Nanobody designs against a bacterial PqqD family protein

The site on this bacterial PqqD family protein posed a mixed chemical problem. Its strands offered greasy valine, leucine and isoleucine side chains and a tyrosine ring, interrupted by a serine and a lysine, while the adjoining loops carried two acidic residues. A binder had to cover the nonpolar surface without leaving the polar groups short of partners.

Target sequence: MNKSKKSFKIADEVVVSKINDESVLLNLNTGIYFQVNDLGSFIISELSEFISLNSLQNKIMKNFDVTASECESDLLKFIEALEEKNLLHFQ

Starting nanobody (VHH) sequence: QVQLQESGGGLVQAGGSLRLSCAASAAISSFLIVGWYRQAPGKERAAAAAASSDGRTAAADSVKGRFTISRDNAKNTVYLQMNSLKPEDTAVYYCAALERGSNEFPYWGQGTQVTVSS

Numbering runs sequentially along each chain and follows no antibody scheme. All structures and binding changes were computed by structure prediction, and none was measured in the laboratory.

In the starting model, the binder's CDR1 and CDR2 loops lay along the target strand from Val15 to Ile19, hydrogen bonding to Ser17. CDR3 reached target Ile19, Leu26 and Tyr33, and the framework met target Leu28 and Asn29. Each design was made from the best design so far and compared with it. All substitutions were in the binder.

Design 1. The predicted binding verdict for p.Ser53Pro was steady. Ser53, in CDR2, had hydrogen bonded to target Ser17, whereas proline, which has neither a hydroxyl nor a backbone NH, only grazed that residue. The bond therefore appeared dispensable, perhaps because binder Leu32 offered Ser17 another partner. The starting design remained the best.

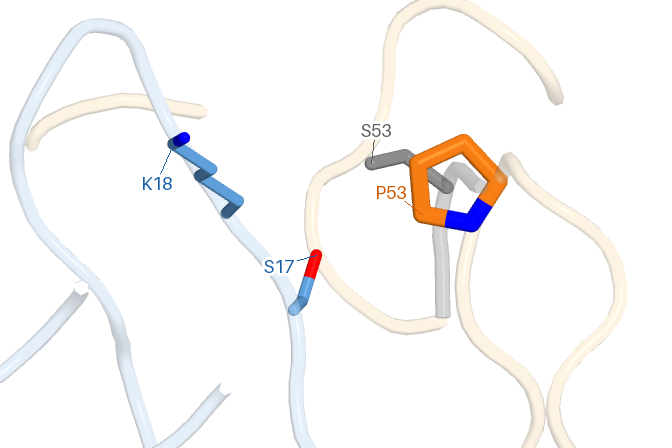
Close-up of p.Ser53Pro by target Ser17 and Lys18, with the old side chain in gray, the new one in orange and target residues in blue. Only one of the repeated predictions is pictured each time, with dashes for its possible hydrogen bonds; some don't hold up in repeat predictions, and the text doesn't count them.

Design 2. With p.Leu32Lys/p.Arg56Leu, predicted affinity was compromised. Leu32, in CDR1, had made a backbone hydrogen bond to target Ser17 and rested against Ile19, while Arg56, in CDR2, had lain against target Val16. The variant could not be placed reliably on the target, so its contacts were unknown. A charge beside greasy Ile19 may have been costly, but the two effects could not be separated. Neither substitution was kept.

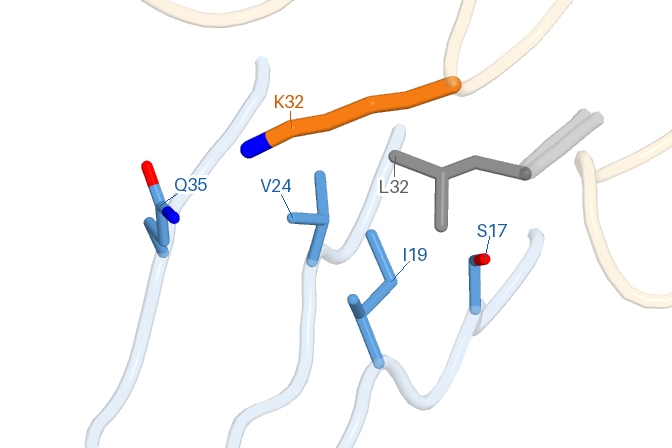
The p.Leu32Lys substitution with target Ser17, Ile19, Val24 and Gln35.

Design 3. The verdict on p.Leu98Met was improved predicted binding. Leucine at this CDR3 position had made no consistent contact with the target, but methionine settled against target Tyr33. Its flexible, unbranched chain and polarizable sulfur make it a good partner for an aromatic ring, which plausibly explained the gain. This became the best design so far, and Met98 was carried forward.

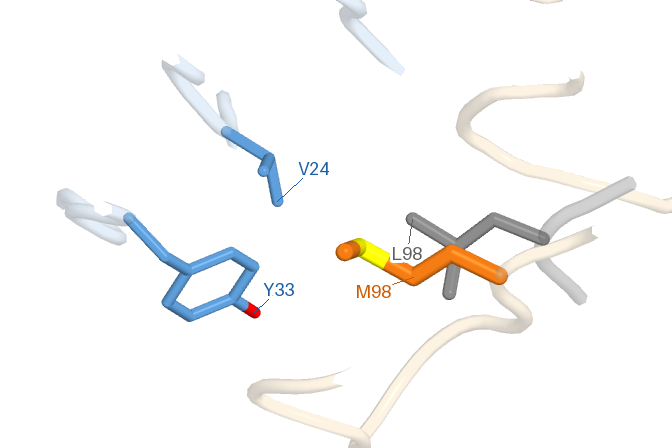
The p.Leu98Met substitution beside target Val24 and Tyr33.

Design 4. When p.Phe31Tyr was introduced, the prediction was impaired binding. Neither the phenylalanine nor the tyrosine at this CDR1 position made lasting contact with the target, so the contacts did not explain the loss. An indirect effect on the loop that presents binder Leu32 and Ile33 was one possibility. Phe31 stayed.

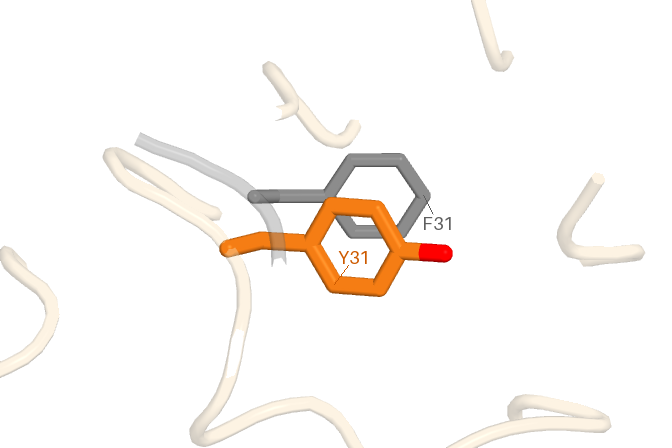
The p.Phe31Tyr substitution, with no target residue close enough to be drawn.

Design 5. For p.Ser52Asn/p.Arg100Tyr, predicted binding deteriorated relative to the best design so far. In CDR2, Ser52 had sat against target Ser17; asparagine kept that contact, also touched Val16 and hydrogen bonded to its backbone. In CDR3, Arg100 had by now only brushed target Asn20, whereas tyrosine lay against Ile19. These local gains came with losses along CDR2: Ser53 gave up its bond to target Ser17, Arg56 its packing against Val16, and Ala58 its contact with Val15. The pair seemed to have disturbed the loop's fit and was dropped.

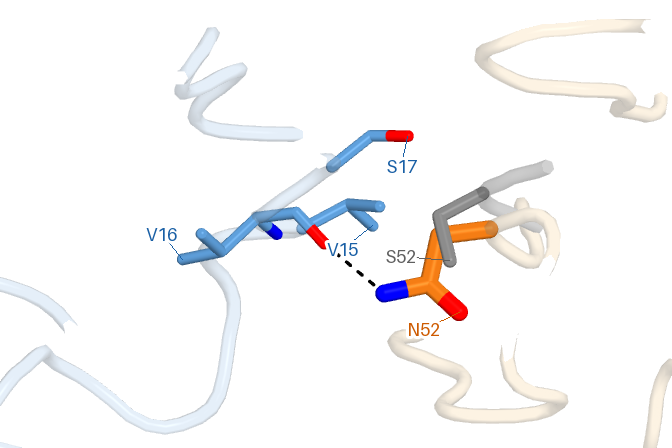
The p.Ser52Asn substitution against target Val15, Val16 and Ser17.

Design 6. For p.Arg56Asn, the computed verdict on binding was steady. In the best design so far, Arg56 both leaned on target Val16 and hydrogen bonded to its backbone. The shorter asparagine kept the bond and lost the packing, which suggested that arginine's length and positive charge added little here. With nothing gained, Arg56 was retained.

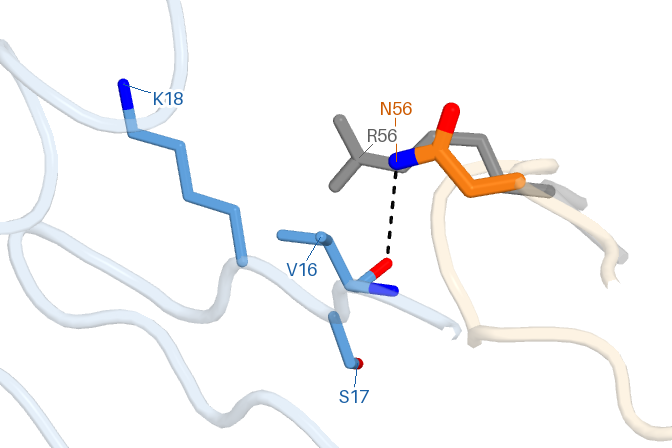
The p.Arg56Asn substitution near target Val16, Ser17 and Lys18.

Design 7. Predicted affinity with p.Met98Arg was severely compromised. Met98 had nestled against target Tyr33, but the arginine variant yielded no trustworthy model of the complex. Arginine can stack on aromatic rings, yet its charged group is expensive to remove from water, and it probably suited the nonpolar surroundings of target Val24 and Tyr33 poorly. Methionine stayed.

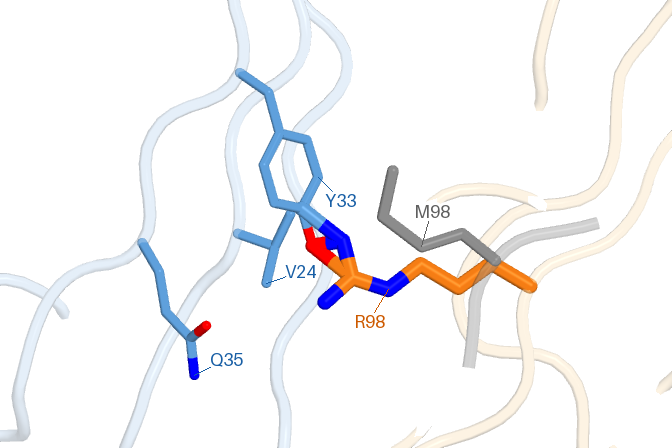
The p.Met98Arg substitution with target Val24, Tyr33 and Gln35.

Design 8. The verdict on p.Phe31Glu/p.Ser52Arg was greatly reduced predicted binding. Phe31 had made no regular target contact, while Ser52 had sat directly against target Ser17. No dependable binding arrangement emerged for the variant. Arginine may have been too large for the space beside the strand, and glutamate may have unsettled CDR1, but neither was tested alone. Both were discarded.

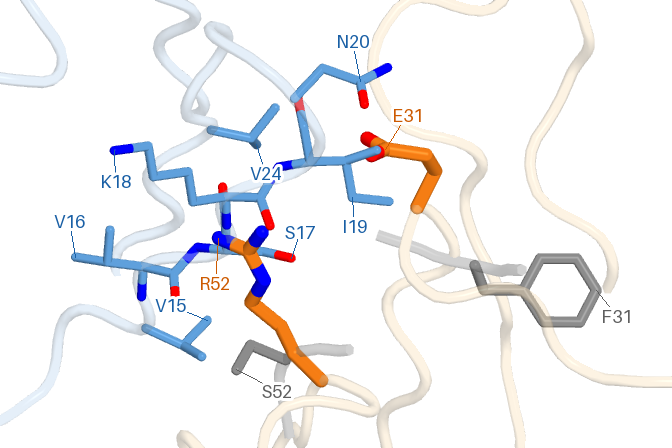
The p.Phe31Glu/p.Ser52Arg variant laid onto the earlier design's pose, with target Val15 to Asn20 and Val24.

Design 9. Introducing p.Ala50Met led to a large predicted impairment of binding. Ala50, at the base of CDR2, had touched target Leu28 with its single methyl group, and with methionine the binder's position became uncertain. Although a greasy side chain matched this patch chemically, the likeliest reading was that the surfaces already met too closely to admit a long one. Ala50 was kept.

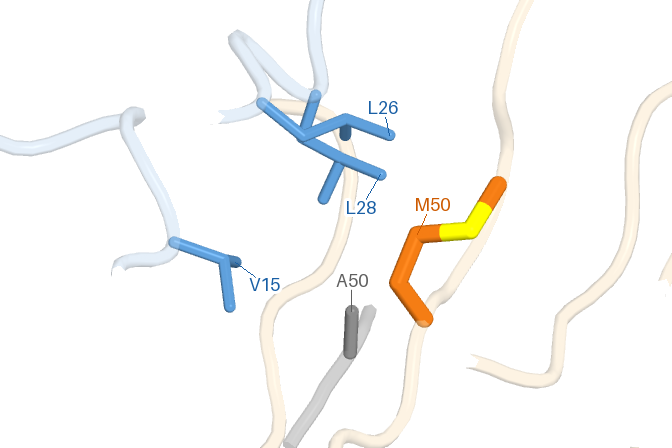
The p.Ala50Met substitution among target Val15, Leu26 and Leu28.

Design 10. Relative to the best design so far, predicted binding deteriorated with p.Phe31Trp. Like the phenylalanine it replaced, tryptophan formed no persistent contact with the target, again leaving the loss unexplained by the interface. Both larger aromatics had now fared worse than phenylalanine, hinting that this side chain mattered to the binder's own structure. The substitution was not adopted.

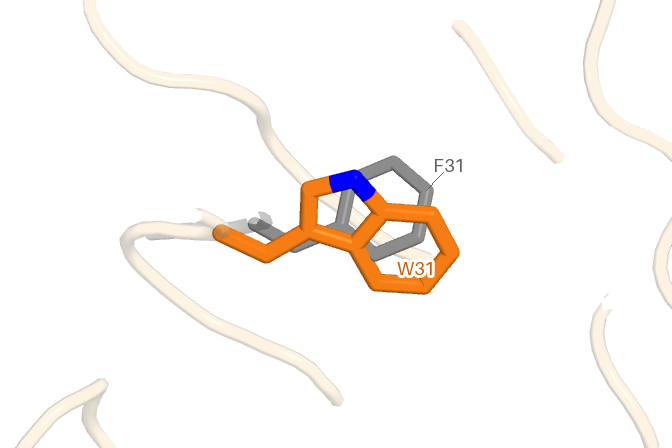
The p.Phe31Trp substitution, with no target residue within drawing distance.

Design 11. The binding verdict for p.Ser53Ile was predicted to be steady. Serine had hydrogen bonded to target Ser17, and isoleucine, despite lacking a hydroxyl, made a backbone hydrogen bond to the same residue. Together with the proline result, this suggested that position 53 accepted quite different side chains. Ser53 remained in place.

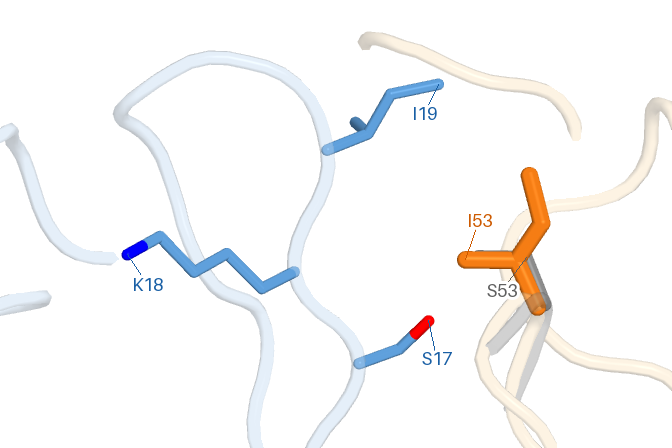
The p.Ser53Ile substitution alongside target Ser17, Lys18 and Ile19.

Design 12. With p.Ser52Lys/p.Asp54Tyr, computed affinity was heavily compromised. In CDR2, Ser52 had rested against target Ser17, and Asp54 had only skimmed target Val16 and Lys18. The variant's placement was too uncertain for new contacts to be read. A long, positive residue at position 52 had again accompanied a large loss, consistent with crowding, although the bulky tyrosine or the removal of an acid near target Lys18 could also have contributed. The pair was set aside.

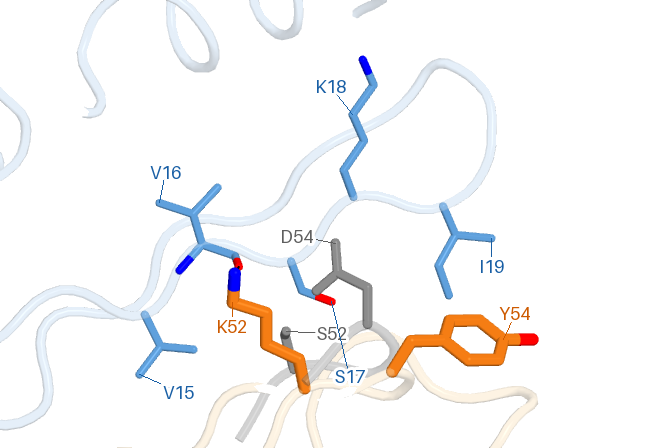
The p.Ser52Lys/p.Asp54Tyr substitutions along target Val15 to Ile19.

Design 13. The verdict on p.Met98Ile was sharply reduced predicted binding. Where methionine had lain against target Tyr33, isoleucine left the complex without a credible pose. Both are nonpolar and of similar volume, so shape was the probable cause: isoleucine branches right beside the backbone, which restricts how it can fit and may have altered CDR3. Met98 was retained.

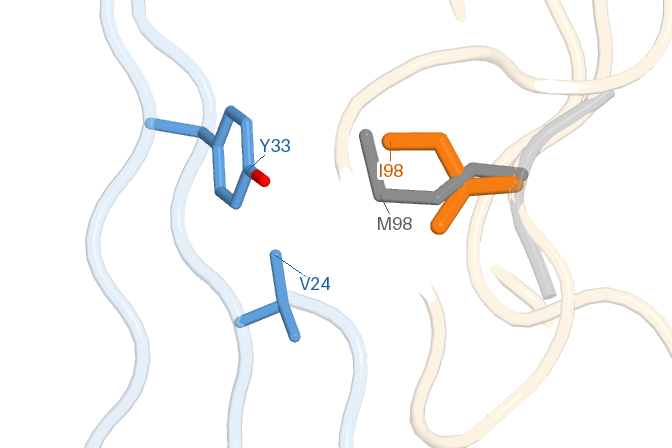
The p.Met98Ile substitution next to target Val24 and Tyr33.

Design 14. When p.Ala51Ile/p.Ser52Ala was introduced, the prediction was improved binding. Position 51 made only glancing contact with target Val15 before and after, and Ala52 sat against target Ser17 as serine had. The new contact came from neighbouring binder Ala50, which now reached target Val15. Isoleucine, common at position 51 in nanobodies, may have braced CDR2, or alanine may have let it lie closer; neither could be credited alone. Both were carried forward in the new best design so far.

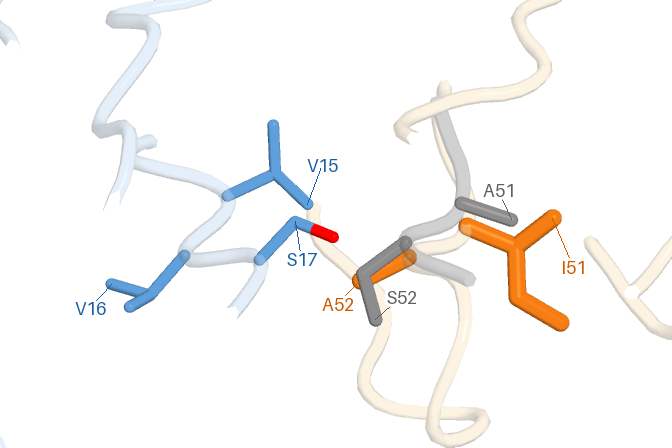
The p.Ala51Ile/p.Ser52Ala substitutions by target Val15, Val16 and Ser17.

Design 15. For p.Asn103Ile, modelled binding deteriorated against the best design so far. Asn103, in CDR3, had pressed against target Tyr33, whereas isoleucine made only faint contact with Tyr33 and Gln35. The flat amide may have fitted the ring better than a branched hydrocarbon did, so added hydrophobicity brought no added packing. Asn103 was kept.

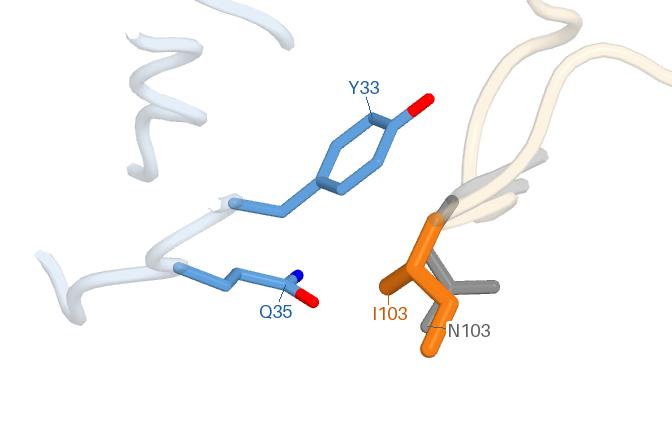
The p.Asn103Ile substitution near target Tyr33 and Gln35.

Design 16. The predicted binding verdict for p.Ala58Gly/p.Met98Val was much worsened. Ala58, in CDR2, had fitted against target Glu13 and Val15, but glycine scarcely reached Val15 and Leu28. Valine at position 98 still contacted target Tyr33, and binder Asp61 no longer lay close to the like charge of target Glu13, yet neither feature prevented the loss. The missing methyl group, the greater flexibility of glycine, or valine's isoleucine-like branching could each have been responsible. Neither substitution was kept.

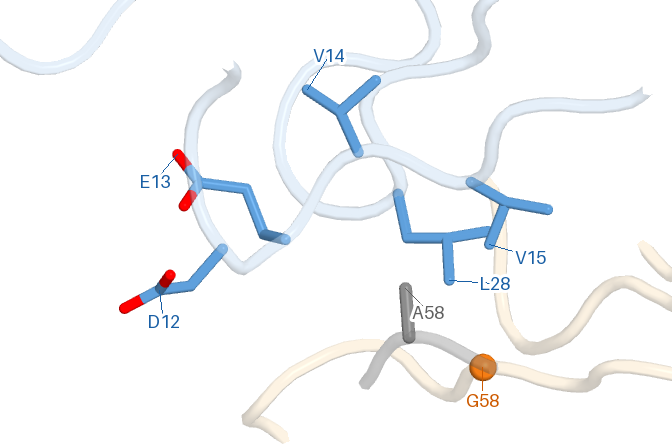
The p.Ala58Gly substitution with target Asp12 to Val15 and Leu28.

Design 17. Predicted affinity improved with p.Pro106Asp. Neither proline nor aspartate at this CDR3 position held any stable contact with the target, so direct interactions did not account for the gain. Removing proline's backbone constraint may have helped the loop position its neighbour, binder Phe105, against target Leu26. Asp106 was carried forward.

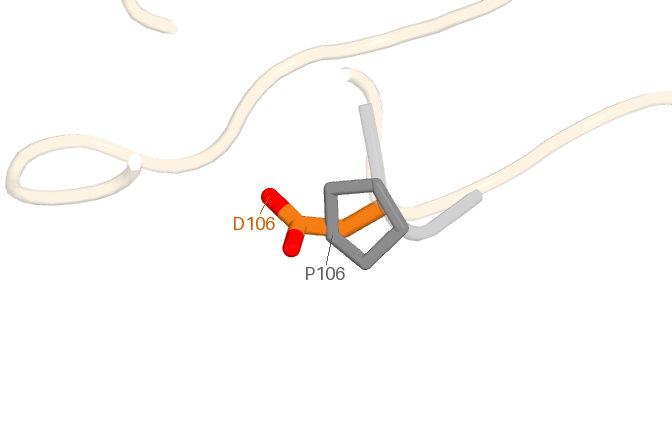
The p.Pro106Asp substitution, with no target residue near enough to be drawn.

The best design overall was design 17, which carried p.Ala51Ile/p.Ser52Ala/p.Leu98Met/p.Pro106Asp. It was predicted to bind far better than the starting nanobody, and its interface was modelled with confidence.

Final sequence: QVQLQESGGGLVQAGGSLRLSCAASAAISSFLIVGWYRQAPGKERAAAAAIASDGRTAAADSVKGRFTISRDNAKNTVYLQMNSLKPEDTAVYYCAAMERGSNEFDYWGQGTQVTVSS

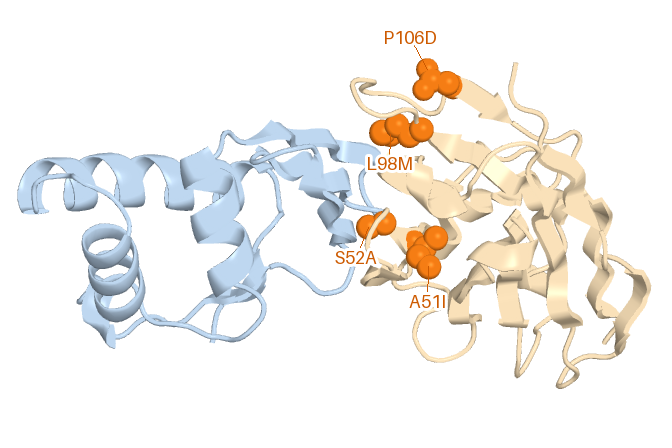
The whole final complex, with the target in pale blue, the binder in pale orange and the side chains that differ from the start as orange spheres.

In the final model, binder Ile33, Ala47, Ala50, Ala58 and Phe105 together covered target Val15, Leu26 and Leu28. Binder Leu32, Ala52 and Ser53 gathered around target Ser17, and Arg56 lay against Val16. Target Tyr33 was flanked by binder Met98 and Asn103 and took a backbone hydrogen bond from Ser102. In the framework, Asp61 hydrogen bonded to target Asn29 while still sitting near the like charge of Glu13, and Lys64 formed a salt bridge with target Asp12. Several of these binder residues were never varied, so their importance was inferred from contacts alone.

The predictions favored a close, mostly nonpolar fit, with small side chains where CDR2 met the target: alanine at position 50 and, on the evidence of paired substitutions only, alanine at 58 and at 52, the latter together with Ile51. Beside target Tyr33 they favored flexible methionine at 98 and asparagine at 103. Away from direct contact they favored phenylalanine at 31 and aspartate over proline at 106, while position 53 was tolerant and 56 accepted either arginine or asparagine. They weighed against a long side chain at 50, arginine or branching next to the backbone at 98, isoleucine at 103 and larger aromatics at 31. Less certainly, since each came with a second substitution, they also weighed against lysine at 32, glycine at 58 and anything larger than serine at 52.